The target is a bacterial HIT domain-containing protein, and the sequence used here may be a single domain of it.

Target sequence: MTMFELVPGLAAKDFVVDMKLCRVLFEDNRHYPWIFLVPRREKVKNMTFLTMEERLQLMREIALCEEVMSELFKPAQTNVAMIGNKTPQLHVHVIARFEGDPDWPGTVWDGHSEPYEAEKKKAVINDIKRSIMIKMADGRFCQH

The starting design is an 87-residue helical minibinder: GLSEAKRLRVARLALDSFRRHGQVEDLIIAADFLPEKHMTPELRRLREQARAWWLAGEPPTPEQKAEQRRQREEELAAVEEAMRAAQ

Folding the sequences together gives this model.
């Protein structure tokens, strides 16, 4: 029986929480809070592999996560992107960006990377997990 | 300000996540969101024990695994009772 699996590059990321459609993962880069939303569907390379209903649900979950990132981190801007050149399993980046971060105003794809200290990483992941769960319990996101 | 109904929904989401993934953080979240009228001294003690395990980062002993199962079962029962009462 074929099951949803993460490709190795995504499987190595820290787990945050499962939403209705997506698994949420965390990138260990302390310069800007950075999560991935990965639809739990087999053999999905990009949005063209999803049904329209799945695409709509994906957008609802992206919006929820942008709200969480904005509220928790108060960034100057969020970045949302789908780039599958190296990692062809569909994953949506949601990144909190600051005018003082080391790659502002450019993109982060070849930017600076430095891990969190272990205690701080655990705390940040837990804050995001909690906030997503609270949002999912909201009536507008809790619908079937 | 979260309503009791919303707190129960958060607690249920956290327990469902715990059943699927086994992360102690989910159990702590579930206990934190259970409304105060359903918190017993025993549940508070179990919550503090779960927090200690999370902070220590060590693999649980067989005795700790048994305690985690009791803790999970007690919190699940309390959440289910609270959800029934809120209907």
């Amino acid at each position: 029986m074929t099951m949803f699996e993460l490709v190795p590059g995504l499987a190595a990321k820290d787990f945050v929480v499962d939403m209705k459609l997506c698994r949420v993962l965390f990138e260990d880069n302390r310069h800007y809070p950075w999560i991935f939303l990965v639809p739990r569907r087999e053999k999905v390379k990009n949005m063209t592999f999803l049904t329209m209903e799945e695409r709509l649900q994906l957008m609802r979950e992206i919006a929820l996560c942008e709200e969480v990132m904005s509220e928790l981190f108060k960034p100057a801007q969020t970045n949302v992107a789908m780039i599958g050149n190296k990692t062809p399993q569909l994953h949506v980046h949601v990144i909190a960006r600051f005018e003082g971060d080391p790659d502002w105003p450019g993109t982060v794809w070849d930017g600076h990377s430095e891990p969190y200290e272990a205690e701080k990483k655990k705390a940040v992941i837990n804050d995001i997990k909690r906030s997503i769960m609270i949002k999912m319990a909201d009536g507008r996101f809790c619908q079937h | 300000g979260l309503s009791e109904a919303k707190r129960l929904r958060v607690a249920r989401l956290a327990l469902d996540s715990f059943r699927r993934h086994g992360q102690v953080e989910d159990l702590i979240i579930a206990a934190d969101f259970l409304p105060e009228k359903h918190m017993t001294p025993e549940l508070r003690r179990l919550r503090e024990q779960a927090r200690a395990w999370w902070l220590a980062g060590e693999p649980p002993t067989p005795e700790q695994k048994a305690e985690q199962r009791r803790q999970r079962e007690e919190e699940l029962a309390a959440v289910e009772e609270a959800m029934r009462a809120a209907q």

The site lies mainly along a target helix with a polar stretch (Lys122, Asn126, Lys129, Arg130) followed by a hydrophobic one (Met133, Ile134, Met136, Ala137). Binder helix 1 covers the hydrophobic stretch and reaches target strand residues Phe15 and Asp18. Helix 2 faces target Lys129 and Arg130, and helix 3 meets Lys122.

Every structure and change in binding described here is a prediction; none is a measurement. Each design is compared with its parent, the best design so far.

## Design 1: Phe33 to Gly

Mutating Phe33 to Gly in binder helix 2 decreases predicted affinity. The ring rests against target Arg130 and Ile134, whereas Gly keeps no stable contact. Binder Leu2 reaches Ile134, but apparently cannot make up for the missing ring or for glycine's tendency to loosen a helix.

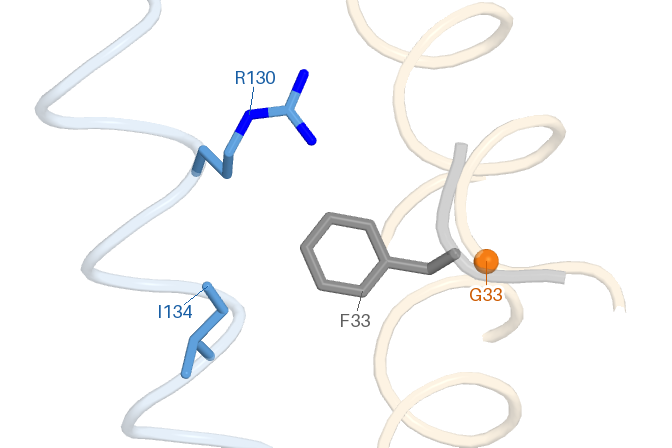
Phe33 to Gly beside target Arg130 and Ile134, with the old side chain in gray, the new residue in orange and target residues in blue. Throughout, dashed lines are the polar contacts of just the one model drawn; the description keeps to bonds found in a majority of the models.

## Design 2: Trp54 to Tyr

With Trp54 to Tyr in binder helix 3, predicted binding is essentially unchanged. Tyr still lies against target Lys122, though the backbone hydrogen bond to that residue disappears. A smaller aromatic ring seems sufficient but offers no advantage, so the parent stays.

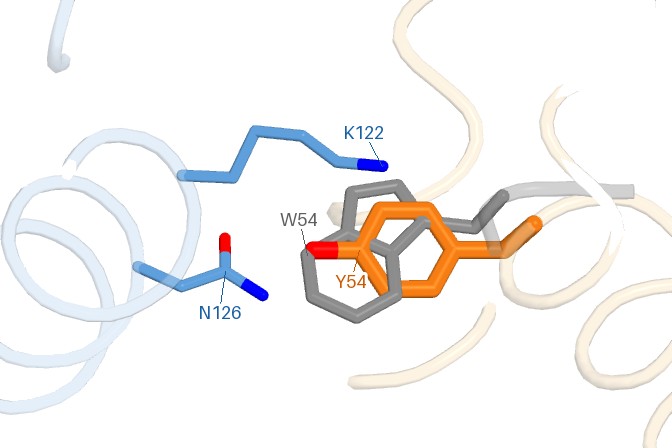
Trp54 to Tyr, with target Lys122 and Asn126.

## Design 3: Met83 to Tyr

The predicted effect of Met83 to Tyr in binder helix 4 is neutral. Neither side chain holds a contact with the target, and the mutation is not kept.

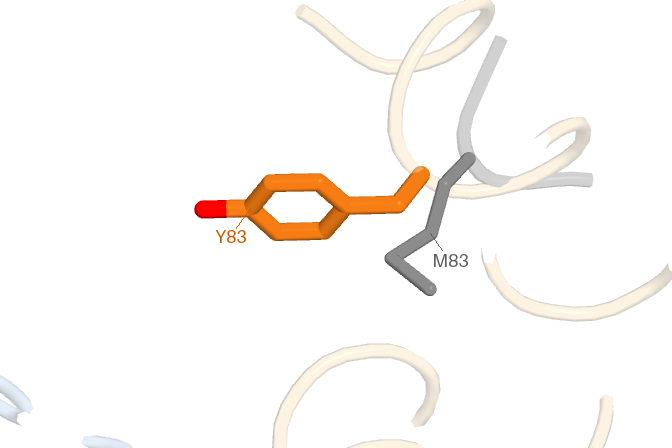
Met83 to Tyr, with no target residue near enough to show.

## Design 4: Ile29 to Trp

Ile29 to Trp, in binder helix 2, underperforms the parent in silico. Ile fits against target Lys129, Arg130 and Met133. Trp retains Arg130 but trades the other two for packing and a hydrogen bond with Asn126. Binder Glu25 gains a salt bridge to Lys129, while binder Val10 loses Met133, suggesting that the bulky ring disturbs the neighboring hydrophobic fit.

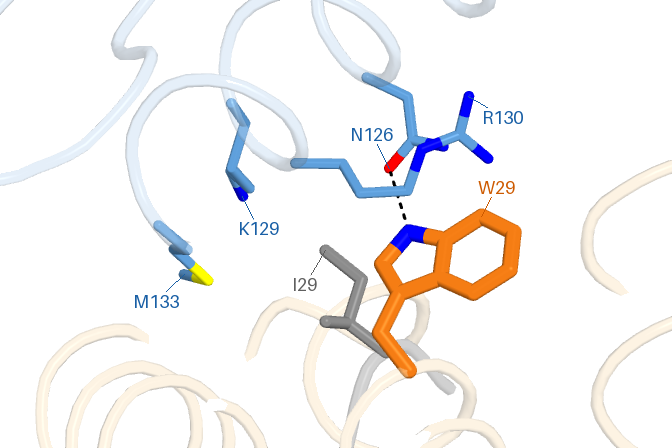
Ile29 to Trp among target Asn126, Lys129, Arg130 and Met133.

## Design 5: Ala14 to Tyr

Changing Ala14 to Tyr in binder helix 1 reduces predicted binding. Both residues touch target Met133, but the surroundings shift. Binder Lys6, Val10 and Ile29 lose contact with target Ala137, Met133 and Lys129, respectively, while binder Leu2 gains Ile134 and Leu13 gains Met133. The ring probably needs more room than this position offers.

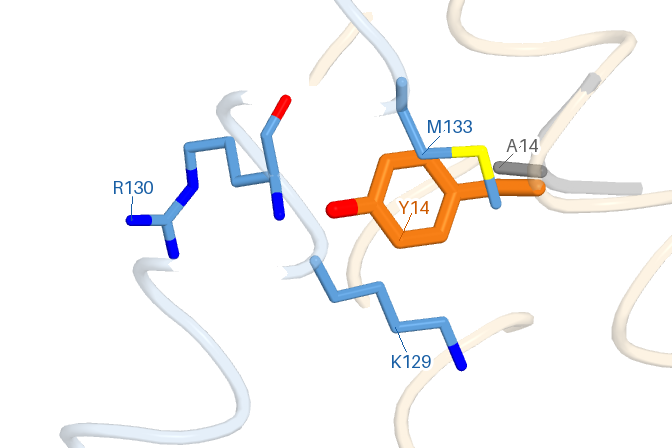
Ala14 to Tyr, with target Lys129, Arg130 and Met133.

## Design 6: Leu55 to Lys

Leu55 to Lys in binder helix 3 leaves predicted affinity about level. Lys could in principle pair with target Glu119, but like Leu it only grazes that residue. Leu55 stays.

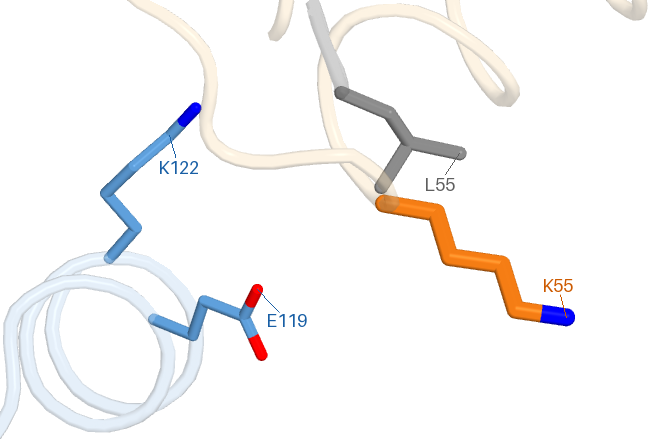
Leu55 to Lys near target Glu119 and Lys122.

## Design 7: Met83 to Phe

Met83 to Phe in binder helix 4 performs much like the parent in silico. As with Tyr, the ring finds no lasting target contact, and Met is retained.

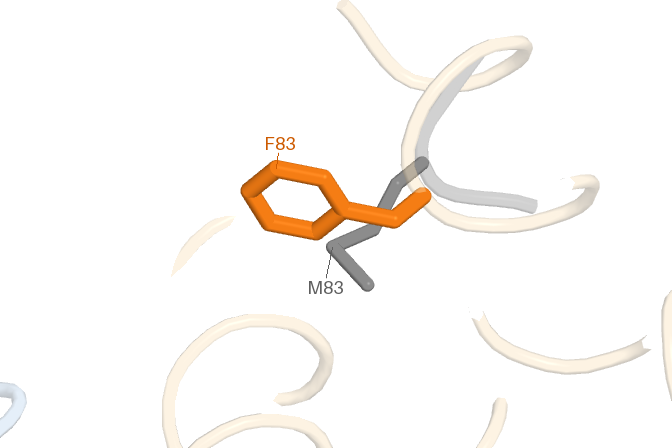
Met83 to Phe, with no target residue in range.

## Design 8: Val10 to Met

When Val10 in binder helix 1 is mutated to Met, predicted affinity decreases sharply. Val nestles against target Met133 and Ile134. With Met, the binder cannot be placed reliably, so there are no new contacts to interpret. The longer chain may not fit, hydrophobic though it is.

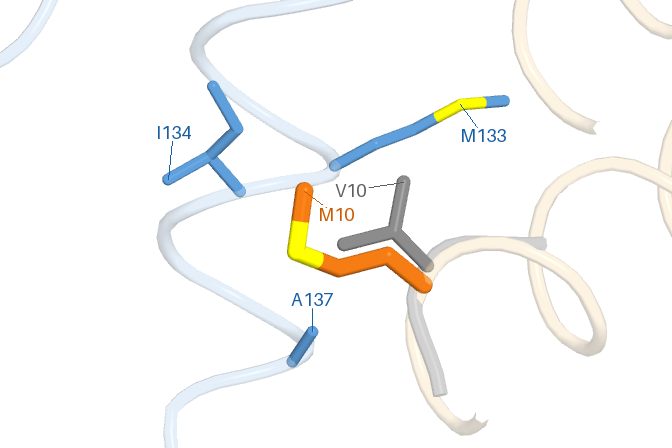
Val10 to Met, with target Met133, Ile134 and Ala137.

## Design 9: Arg9 to Met

Arg9 to Met in binder helix 1 makes little difference to predicted binding. Met still touches target Ala137 but lacks Arg's hydrogen bond to its backbone. Binder Lys6 loses Ala137, and binder Leu2 gains target Ile134. The hydrogen bond looks dispensable, though the parent keeps Arg.

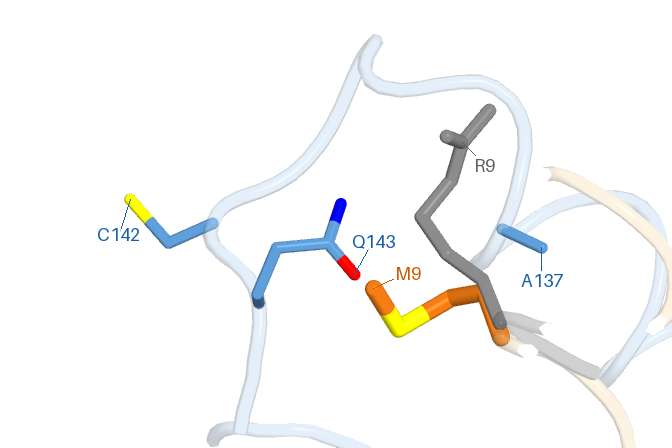
Arg9 to Met near target Ala137, Cys142 and Gln143.

## Design 10: Val10 to Gln

For binder Val10 to Gln, the predicted effect is strongly negative. Val's fit against target Met133 and Ile134 gives way to an uncertain binding arrangement. Burying a polar amide could be costly, but the similar result with Met points to side-chain length as a shared problem.

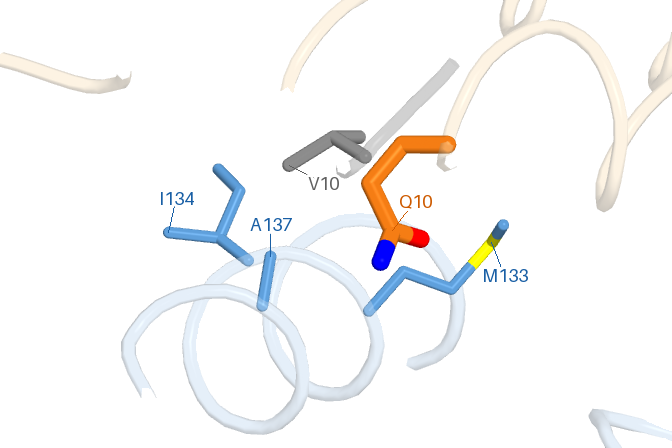
Val10 to Gln, with target Met133, Ile134 and Ala137.

## Design 11: Ala14 to Trp

Mutating binder Ala14 to Trp greatly reduces predicted binding. Ala's methyl group sits against target Met133, whereas Trp yields no dependable model of the complex. Trp is larger than Tyr and does more harm, consistent with a tight space.

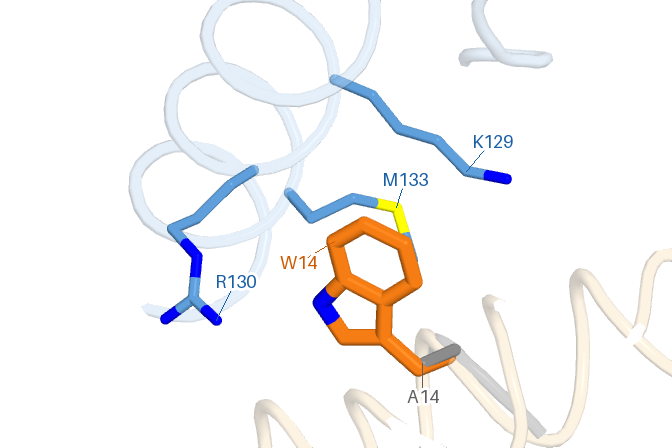
Ala14 to Trp beside target Lys129, Arg130 and Met133.

## Design 12: Arg9 to Lys

Binder Arg9 to Lys leaves predicted binding effectively unchanged. Lys preserves the charge and the contact with target Ala137, but not the backbone hydrogen bond. Binder Leu2 replaces Lys6 against target Ile134. Several long side chains appear to serve at position 9, and Arg remains.

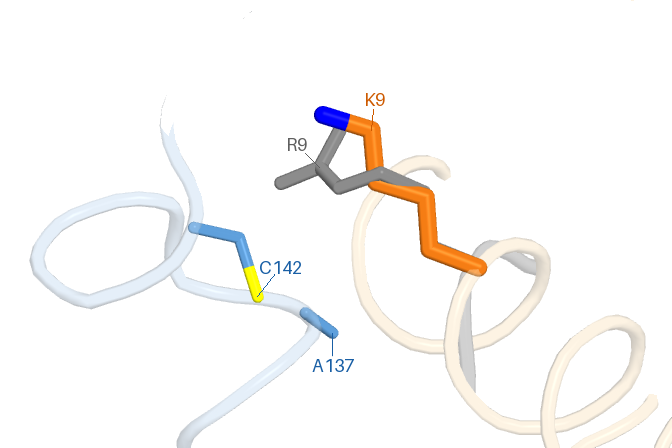
Arg9 to Lys, with target Ala137 and Cys142.

## Design 13: Asp32 to Gln

After mutation of Asp32 to Gln in binder helix 2, predicted affinity is about the same. The salt bridge with target Arg130 dwindles to a glancing contact. That ion pair may contribute little, as is common where water competes for the charges. Gln is not carried forward.

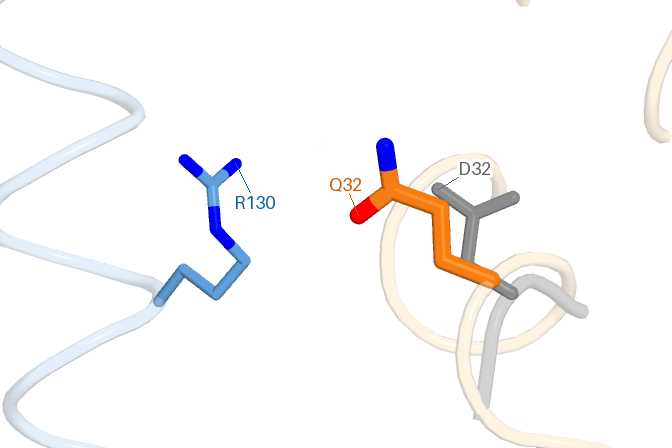
Asp32 to Gln beside target Arg130.

## Design 14: Val10 to Phe

Binder Val10 to Phe underperforms by a wide margin in silico. Where Val sits on target Met133 and Ile134, Phe leaves the binder without a well-defined placement. Flexible, polar and aromatic replacements fare alike, most likely because all are larger than Val.

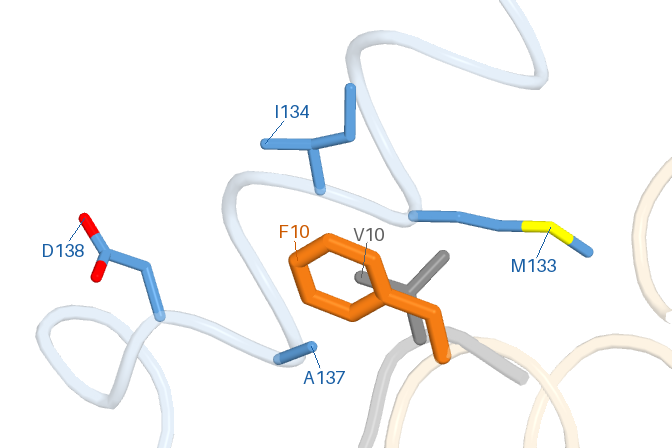
Val10 to Phe, with target Met133, Ile134, Ala137 and Asp138.

## Design 15: Ile29 to Gln

Binder Ile29 to Gln has a roughly neutral predicted effect. Gln stays against target Arg130 while giving up Lys129 and Met133, so this position does not seem to require a hydrophobic residue. The starting design is still the parent.

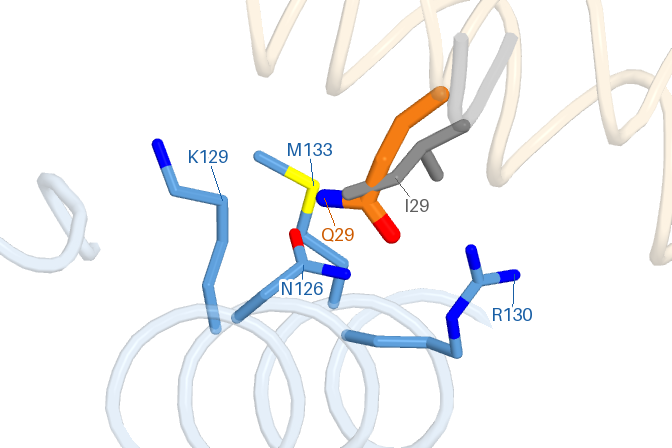
Ile29 to Gln, with target Asn126, Lys129, Arg130 and Met133.

## Design 16: Ile29 to Asn

With binder Ile29 to Asn, predicted binding is improved. Asn also gives up target Lys129 and Met133 and stays against Arg130, but it adds hydrogen bonds to Asn126 and Arg130. Binder Glu25 and Asp26 gain packing against Lys129, and binder Leu2 meets target Ile134.

The short amide plausibly positions its polar atoms better than Gln does, and reaches Asn126 without the bulk of Trp. This design becomes the parent.

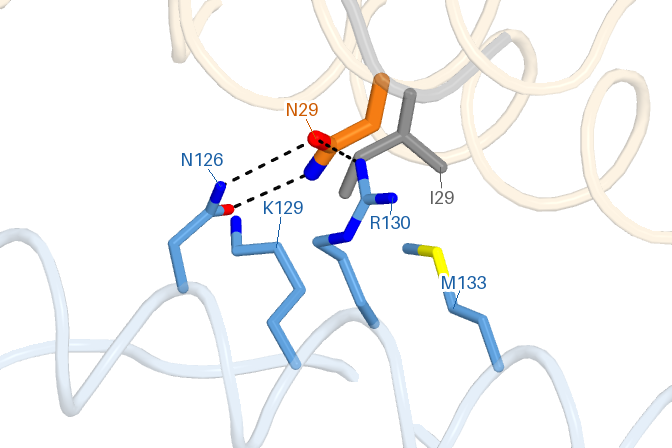
Ile29 to Asn among target Asn126, Lys129, Arg130 and Met133.

## Design 17: Glu75 to Leu

Adding Glu75 to Leu in binder helix 4 to the Asn29 parent greatly increases predicted affinity. Neither Glu nor Leu holds a target contact. Elsewhere, binder Glu25 switches from packing against target Lys129 to a salt bridge with it, and binder Lys6 loses packing against target Asp138.

These contacts do not explain so large a gain. Leu might stabilize the binder's own fold, but that is conjecture. The mutation is kept.

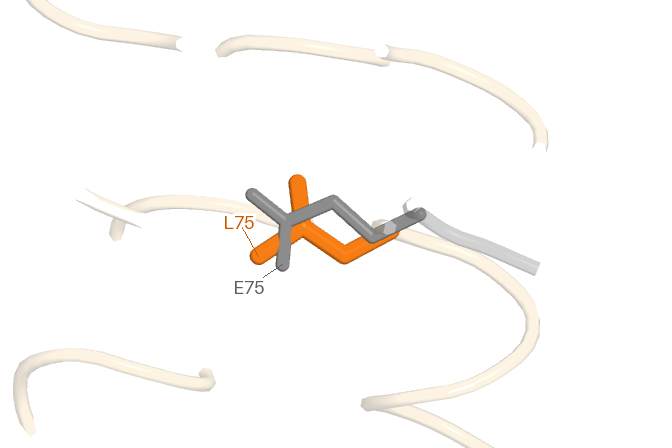
Glu75 to Leu, with no target residue close enough to appear.

## The resulting binder

Design 17 is the best overall. It carries Ile29 to Asn and Glu75 to Leu, far outperforms the starting design in silico, and has a confidently predicted interface.

Final sequence: GLSEAKRLRVARLALDSFRRHGQVEDLINAADFLPEKHMTPELRRLREQARAWWLAGEPPTPEQKAEQRRQREELLAAVEEAMRAAQ

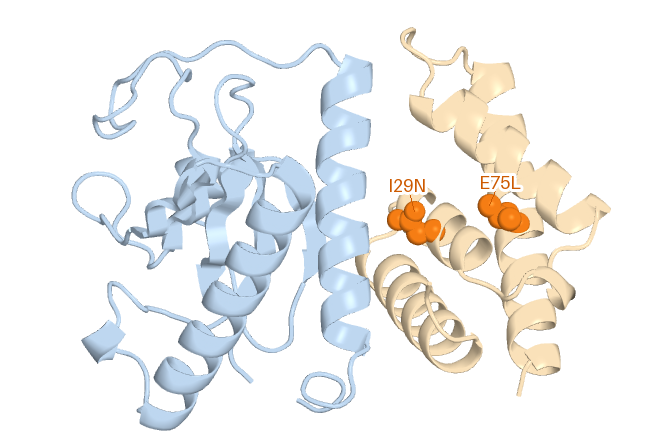
The whole complex, with the target in pale blue, the binder in pale orange and the mutated side chains, Asn29 and Leu75, as orange spheres.

## What the target wants from a binder

The predictions favor a close hydrophobic fit over target Met133 and Ile134, with compact side chains at binder positions 10 and 14 (Val and Ala) and the Phe33 ring alongside. Beside target Asn126 and Arg130, they favor a short hydrogen-bonding residue, Asn, at binder position 29. Away from the interface, Leu75 is strongly preferred to Glu, although it is tested only with Asn29 present.

Binder Leu13 extends the modelled hydrophobic patch, His21 and Gln23 lie against target Phe15, and Glu25 and Asp26 pair with target Lys129. None of these is mutated, so their importance is untested. The replacements tried at binder positions 9, 32, 54, 55 and 83 matter little, even where a hydrogen bond or salt bridge is lost.

The predictions argue against enlarging Val10 or Ala14, putting a bulky ring at position 29, or stripping away the side chain of Phe33.